# Fitting a nanobody to a hemerythrin-like protein

A surface that mixes greasy and charged side chains asks a binder to cover the first while finding partners for the second, since burying a charge costs it its water. The site studied here, on a hemerythrin-like domain-containing protein from Cyanophyceae, posed that problem to a nanobody. Every structure and every effect on binding described here came from computation, not experiment.

Target sequence: MSFDMYSGNLHDAIHPHEEYLLAIAANAPKKYPELTALRDRFYDDPRISVEQCDALLHELIDLLSDHVNKNDIISVNLISRLLSFFSLARRSDRAIVCKSD

Starting nanobody: QVQLQESGGGLVQAGGSLRLSCAASGHALYADSIGWFRQAPGKEREFVGAILLKSGRTSYADSVKDRFTISRDNAKNTVYLEMNNLKPEDTAVYYCAAGFDRRRLSTDEEKYGYWGQGTQVTVSS

Co-folded model of the target and the binder:
């Protein structure tokens, strides 16, 4: 069971053991408002607009920097994978469609 | 890496009590809920109960309702399962699991992201 994200044929997922990352971001909602909003909609088959994708990229870069400083390699690898997905998806200039099941 | 650690299992006579602990560390410190599951020999893992860590709201399987109580000590990052009036059919390996849904206490084990290694509870007749 996972949270699936699609941009055309491009696909990534957030698995149950990876969901903690959104919870970490939501502990600082003023710093990570778009990650917090994604978490709030996580079970509602959200769409991620182009503007939201841009914001998520900036927030993920900030989050990556924090976890590099903490030597949390599991989180660094997860954030890096998500950055790759959102960066490639952003190039399509389309909303990302998510399936929460 | 260990994110959840159960303790407190053992052998107890029917009618007795045990208290299990589930200590969180690492990424499990950010869990919204802790669920308890158990697996008896030859059976599938089944839901026992769960707690939302912020509110303290709980939910229980019918088979353990009124006998088991889940509580939390957020300062210690620990959740407890207090088991009273134990029966031989409560014999199982007990697991705690961390969930990241702020609103709902899932009975579906697939919704939980981190799992402890389990602690054996044996109830003698």

Residues are numbered sequentially along each chain, not by an antibody scheme. In the starting model, the nanobody's CDR1 and CDR3 loops lay against the target's helical stretch from His17 to Asn27 and its polar patch around Arg39, Asp40 and Tyr43.

Each mutant was compared with the parent, the best design up to that point. Swapped residues always belong to the binder, and the residues they touch belong to the target.

## 1. Phe100 to Leu and Asp101 to Phe

This CDR3 mutant showed a large loss of predicted affinity. In the parent, Phe100 rested against the target's Glu19 and Tyr20, and the binder's Asp101 against Tyr43. The mutant could not be placed reliably, so its contacts were unknown. Losing a flat ring or crowding in a new one could each have been responsible.

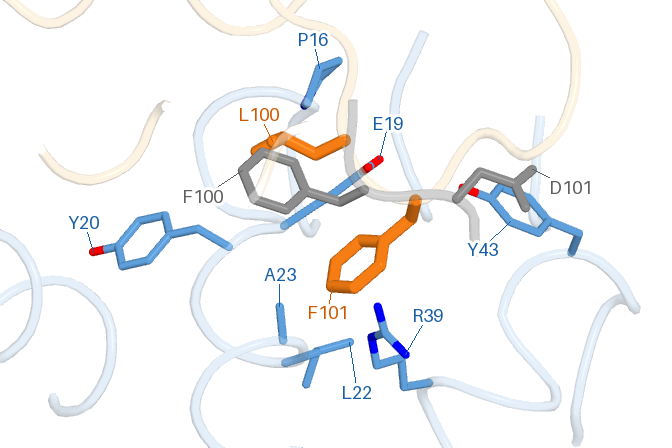
Phe100 to Leu and Asp101 to Phe near the target's Glu19, Tyr20 and Tyr43, with old side chains gray, new ones orange and target residues blue. These views use one predicted model apiece and draw its polar contacts as dashes; only those that persist from model to model count as bonds in the text.

## 2. Tyr30 to Leu and Arg102 to Lys

The binder was changed at Tyr30 in CDR1 and Arg102 in CDR3, and severe impairment of predicted binding followed. Tyr30 had covered Ala23, Ile24 and Asn27, while Arg102 formed a salt bridge with Asp40 despite the nearby positive charge of Arg39. Lysine keeps the charge but lacks arginine's broad hydrogen-bonding head. No dependable pose emerged to show which swap mattered.

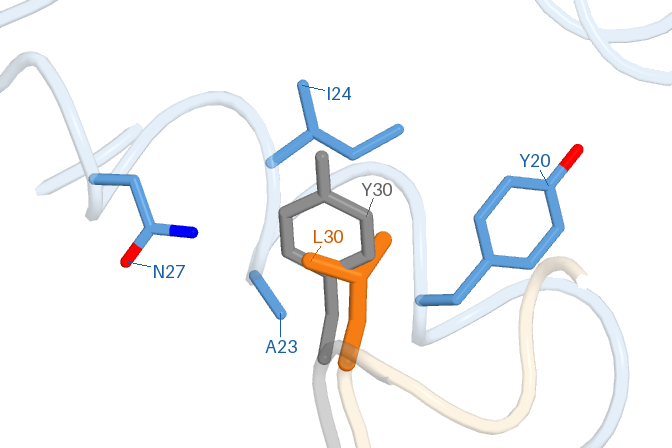
Tyr30 to Leu, beside the target's Ala23, Ile24 and Asn27.

## 3. Tyr30 to Val and Arg103 to Val

With valine at both positions, predicted binding held steady. Val30 kept Ala23 and Ile24, gave up Asn27 and reached Tyr20, a reasonable setting for a small hydrophobic group. In CDR3, Arg103 had only brushed Tyr43 and Asp44, and Val103 made no lasting contact. Neither original side chain seemed indispensable here, but the parent was kept.

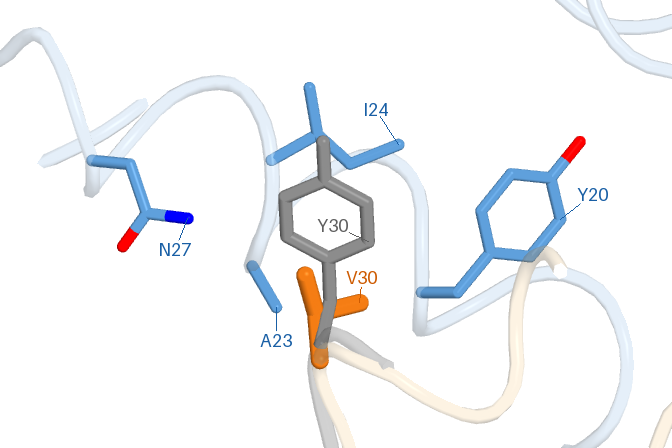
Tyr30 to Val, with the target's Tyr20, Ala23, Ile24 and Asn27.

## 4. His27 to Ile and Arg104 to Val

The thing to know about this pair is that it greatly weakened the modelled interaction. His27, in CDR1, had leaned on Tyr20 and Ile74 while hydrogen bonding to Asp72 and Ser75. Isoleucine, whose side chain cannot form such bonds, retained only Tyr20. Arg104 in CDR3 lost just a glancing touch on Tyr43, making the histidine the likelier, though unproven, cause.

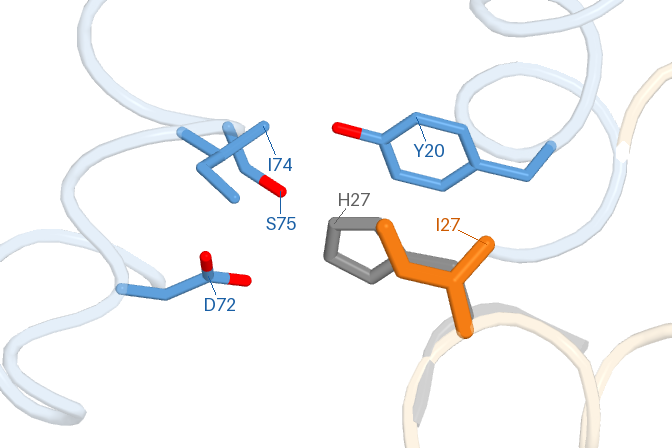
His27 to Ile, among the target's Tyr20, Asp72, Ile74 and Ser75.

## 5. Ser33 to Thr and Arg57 to Ser

Set against the parent, this mutant was superior in predicted binding and replaced it. Neither position 33 in CDR1 nor position 57 in CDR2 held a steady contact, before or after. The swaps added a methyl group and removed a positive charge, but the contacts did not explain the gain.

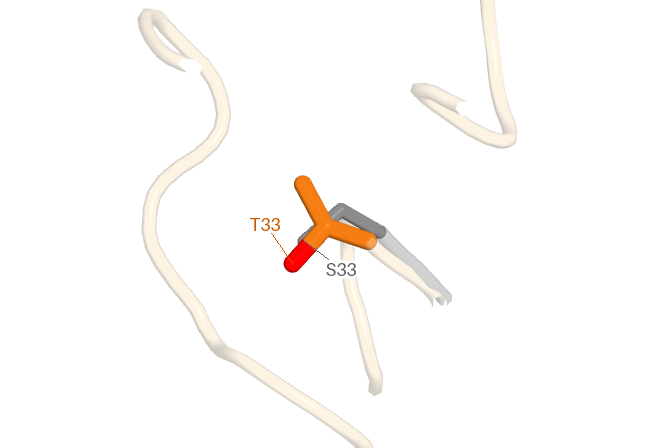
Ser33 to Thr, with no target residue close enough to be drawn.

## 6. Tyr30 to Met and Gly113 to Val

These swaps brought a steep drop in predicted affinity. Tyr30 had been lying against Ala23 and Ile24, and Gly113 in CDR3 grazed Pro16 and His17. The mutant had no trustworthy placement. Branched valine may have lacked room where glycine fitted, although the methionine could not be cleared of blame.

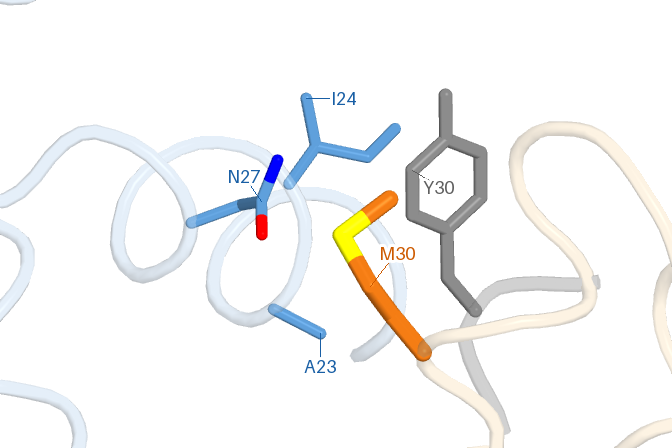
Tyr30 to Met, next to the target's Ala23, Ile24 and Asn27.

## 7. Thr107 to Ser and Asp108 to Pro

These neighbouring CDR3 swaps enhanced predicted binding, and both were carried forward. Position 107 had no stable contact in either form. Asp108 had none either, whereas Pro108 settled against the target's Met1. Proline offers a nonpolar ring and restricts the backbone, and either property might have helped, though the serine's share was unknown.

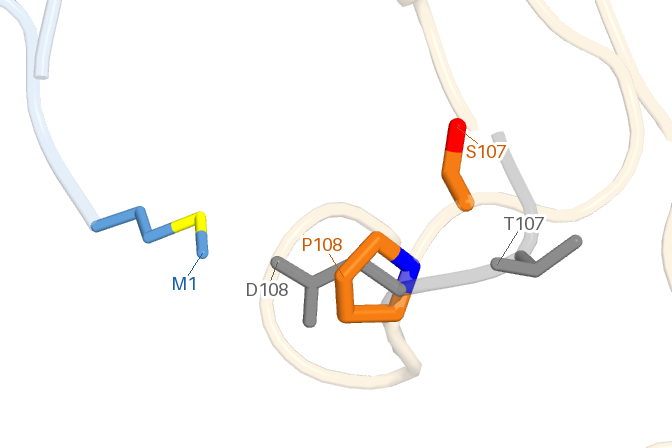
Asp108 to Pro and Thr107 to Ser, near the target's Met1.

## 8. Gly113 to Glu and Tyr114 to Ile

With these CDR3 swaps, predicted binding weakened sharply. Beside Gly113's light touch on Pro16 and His17, Tyr114 had pressed against His17 and Tyr20 and hydrogen bonded to the His17 backbone. Isoleucine has neither ring nor hydroxyl, and glutamate added bulk and charge next door. The mutant's pose was too uncertain to interpret.

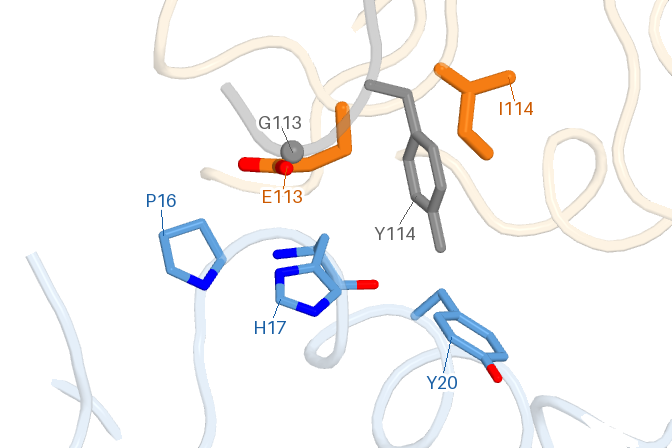
Gly113 to Glu and Tyr114 to Ile, facing the target's Pro16, His17 and Tyr20.

## 9. Leu52 to Arg and Glu109 to Pro

This pair strengthened the modelled interaction and gave the new parent. Position 52 in CDR2 and position 109 in CDR3 made no persistent contact before or after, but the binder's Arg102 now lay against Tyr43. A second consecutive proline may have reshaped CDR3, or the more positive charge may have suited this acidic target. Neither swap was tested alone.

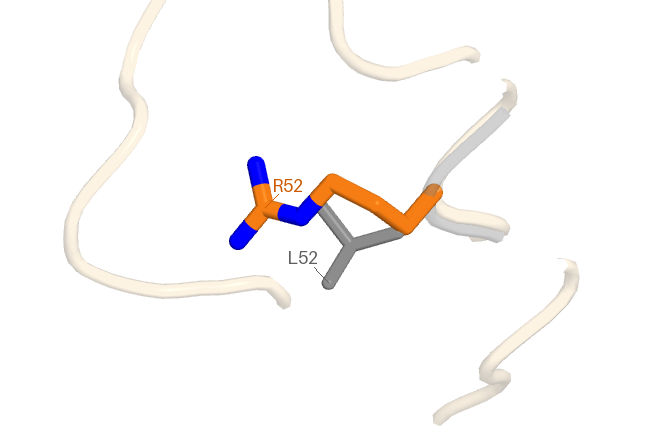
Leu52 to Arg, with no target residue near enough to appear.

## 10. Gly113 to Phe and Tyr114 to Ser

Compared with the parent, this mutant was far inferior in predicted binding. Phe113 made fuller contact with His17 than glycine had, but Ser114 lost the tyrosine's hydrogen bond and its hold on His17 and Tyr20. Serine's hydroxyl was presumably on too short an arm, and a ring one position earlier did not make up the difference.

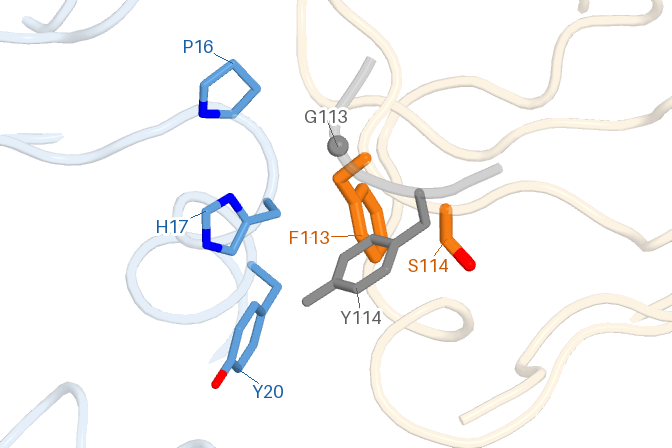
Gly113 to Phe and Tyr114 to Ser, by the target's Pro16, His17 and Tyr20.

## 11. Tyr30 to Ile and Arg103 to Lys

Predicted affinity fell heavily in this mutant. Tyr30 by now touched only Ile24, whereas Ile30 reached Tyr20, Ala23 and Ile24, as valine had. Lys103 rested on Tyr43 just as Arg103 did. The contacts left the loss unexplained, a reminder that touching more residues need not mean fitting better.

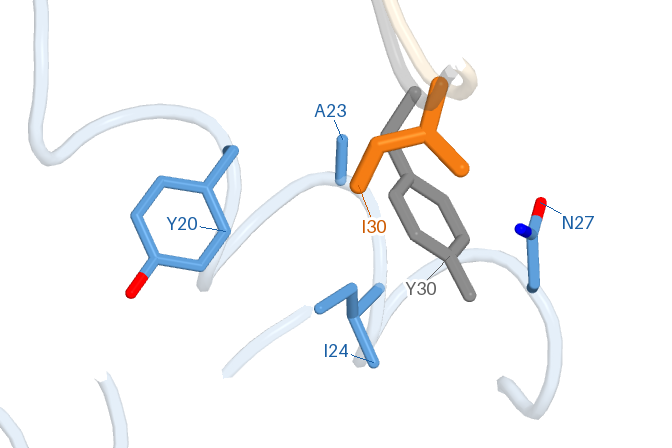
Tyr30 to Ile, alongside the target's Tyr20, Ala23 and Ile24.

## 12. Arg102 to Pro and Ser106 to Asn

These CDR3 changes impaired predicted binding. Arg102 had been nestled against Arg39 and Tyr43, hydrogen bonding to the Arg39 backbone and, through its own backbone, to Tyr43. Pro102 kept only a touch on Arg39. The binder's Phe100 also lost its backbone bond to Tyr43, although its Asp101 moved against that ring.

Position 106 made no steady contact either way. Proline's lack of a backbone NH and of a polar side chain therefore offered the likelier explanation.

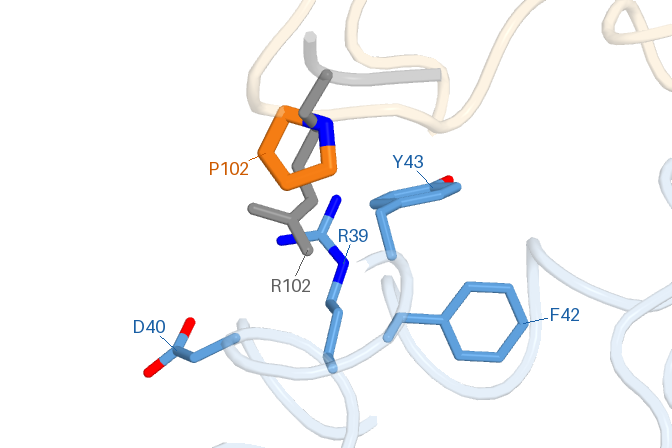
Arg102 to Pro, near the target's Arg39, Asp40 and Tyr43.

## 13. Ser57 to Arg and Pro108 to Asp

With these two starting residues restored, predicted binding weakened greatly. Neither Ser57 nor Pro108 held a steady contact in the parent, and in the mutant Arg57 had none and Asp108 only skimmed Met1. Yet the binder's Arg102 stopped resting on Tyr43 and returned to Asp40, forming a salt bridge and a bond to its backbone, while the binder's Asp101 met Tyr43. At least one swap apparently influenced CDR3 indirectly, and the regained salt bridge did not compensate.

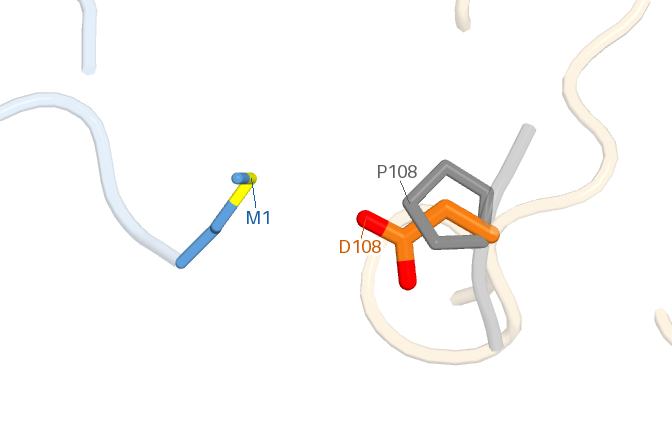
Pro108 to Asp, close to the target's Met1.

## 14. His27 to Ser and Arg102 to Tyr

These swaps markedly weakened the modelled interaction. Ser27, like isoleucine earlier, kept Tyr20 but lost Ile74, Asp72 and Ser75, suggesting that polarity without histidine's reach was insufficient. Tyr102 lay against Arg39, Asp40 and Tyr43 and bonded to the backbones of the first two, but lost the bond from its own backbone to Tyr43. Either swap could have contributed.

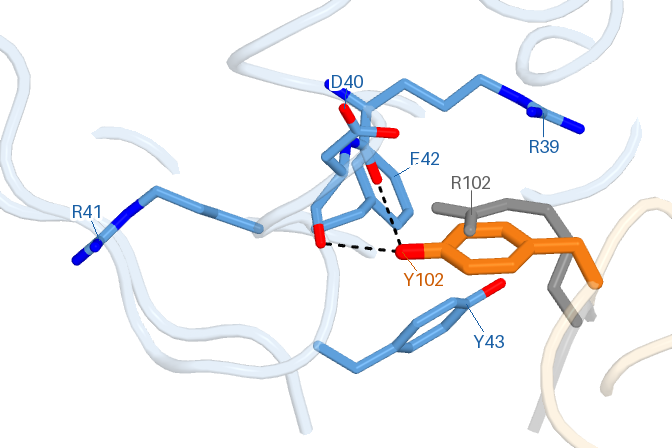
Arg102 to Tyr, with the target's Arg39, Asp40 and Tyr43.

## 15. Arg102 to Gln and Tyr114 to Ser

Measured against the parent in the model, this mutant was inferior in predicted binding. Neutral Gln102 removed the like-charge pairing with Arg39, kept the backbone bonds and added a hydrogen bond to Arg39, though it no longer rested on Tyr43. Ser114 again lost hold of His17 and Tyr20.

Elsewhere, the binder's Tyr30 gained Asn27 and its Phe100 gained Ala23, while its His27 lost Ile74. Since both serine mutants had lost the same tyrosine contacts, the glutamine itself was not shown to be harmful.

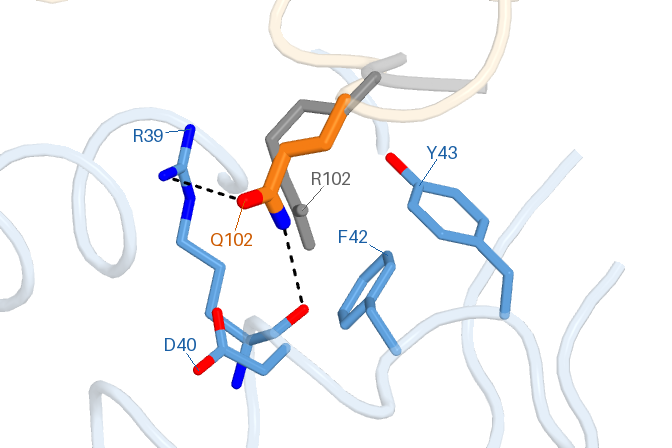
Arg102 to Gln, beside the target's Arg39, Asp40 and Tyr43.

## 16. Tyr30 to Leu and Asp32 to Tyr

This CDR1 mutant suffered a large loss of predicted affinity. In the parent, Tyr30 touched Ile24 and Asp32 formed a salt bridge with Arg39, which neutral tyrosine cannot do. No credible pose was obtained, and because leucine at 30 had appeared in an earlier failure, the lost charge could not take sole blame.

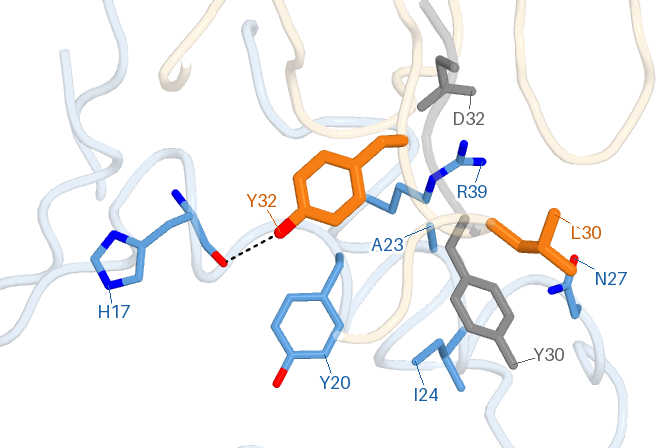
Tyr30 to Leu and Asp32 to Tyr, near the target's Ala23, Ile24 and Arg39.

## What the target wants

The best design was mutant 9, with a confidently modelled interface and far better predicted binding than the start. It carried Ser33 to Thr, Leu52 to Arg, Arg57 to Ser, Thr107 to Ser, Asp108 to Pro and Glu109 to Pro.

Final nanobody: QVQLQESGGGLVQAGGSLRLSCAASGHALYADTIGWFRQAPGKEREFVGAIRLKSGSTSYADSVKDRFTISRDNAKNTVYLEMNNLKPEDTAVYYCAAGFDRRRLSSPPEKYGYWGQGTQVTVSS

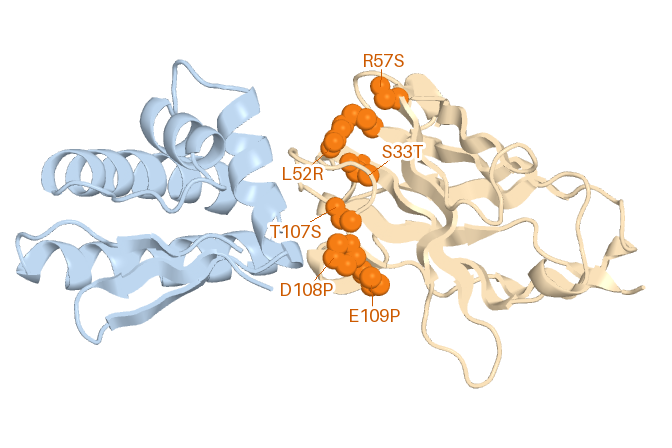
The final complex, with the target pale blue, the binder pale orange and side chains that differ from the start as orange spheres.

The predictions favored keeping the binder's aromatic contacts: His27 for its fit to Tyr20 and Ile74 and its bonds to Asp72 and Ser75, Phe100 against Glu19 and Tyr20, and Tyr114 reaching His17 and Tyr20. They also favored an acid at 32 opposite Arg39, and a long polar side chain at 102 with its backbone free to bond to Tyr43. At the edges, the binder's Arg103 met Tyr43, its Glu110 and Lys111 met Met1, and Lys111 paired with the target's Asp101.

Swaps were always paired, so these preferences remain inferences. The predictions argued against shrinking 27 or 114, enlarging Gly113, placing proline at 102, or assuming that any hydrophobe would serve at 30, where only valine was tolerated in place of tyrosine. Every predicted gain came from positions with no steady contact beforehand, so the favored approach was to preserve the contacting side chains and adjust the loops around them.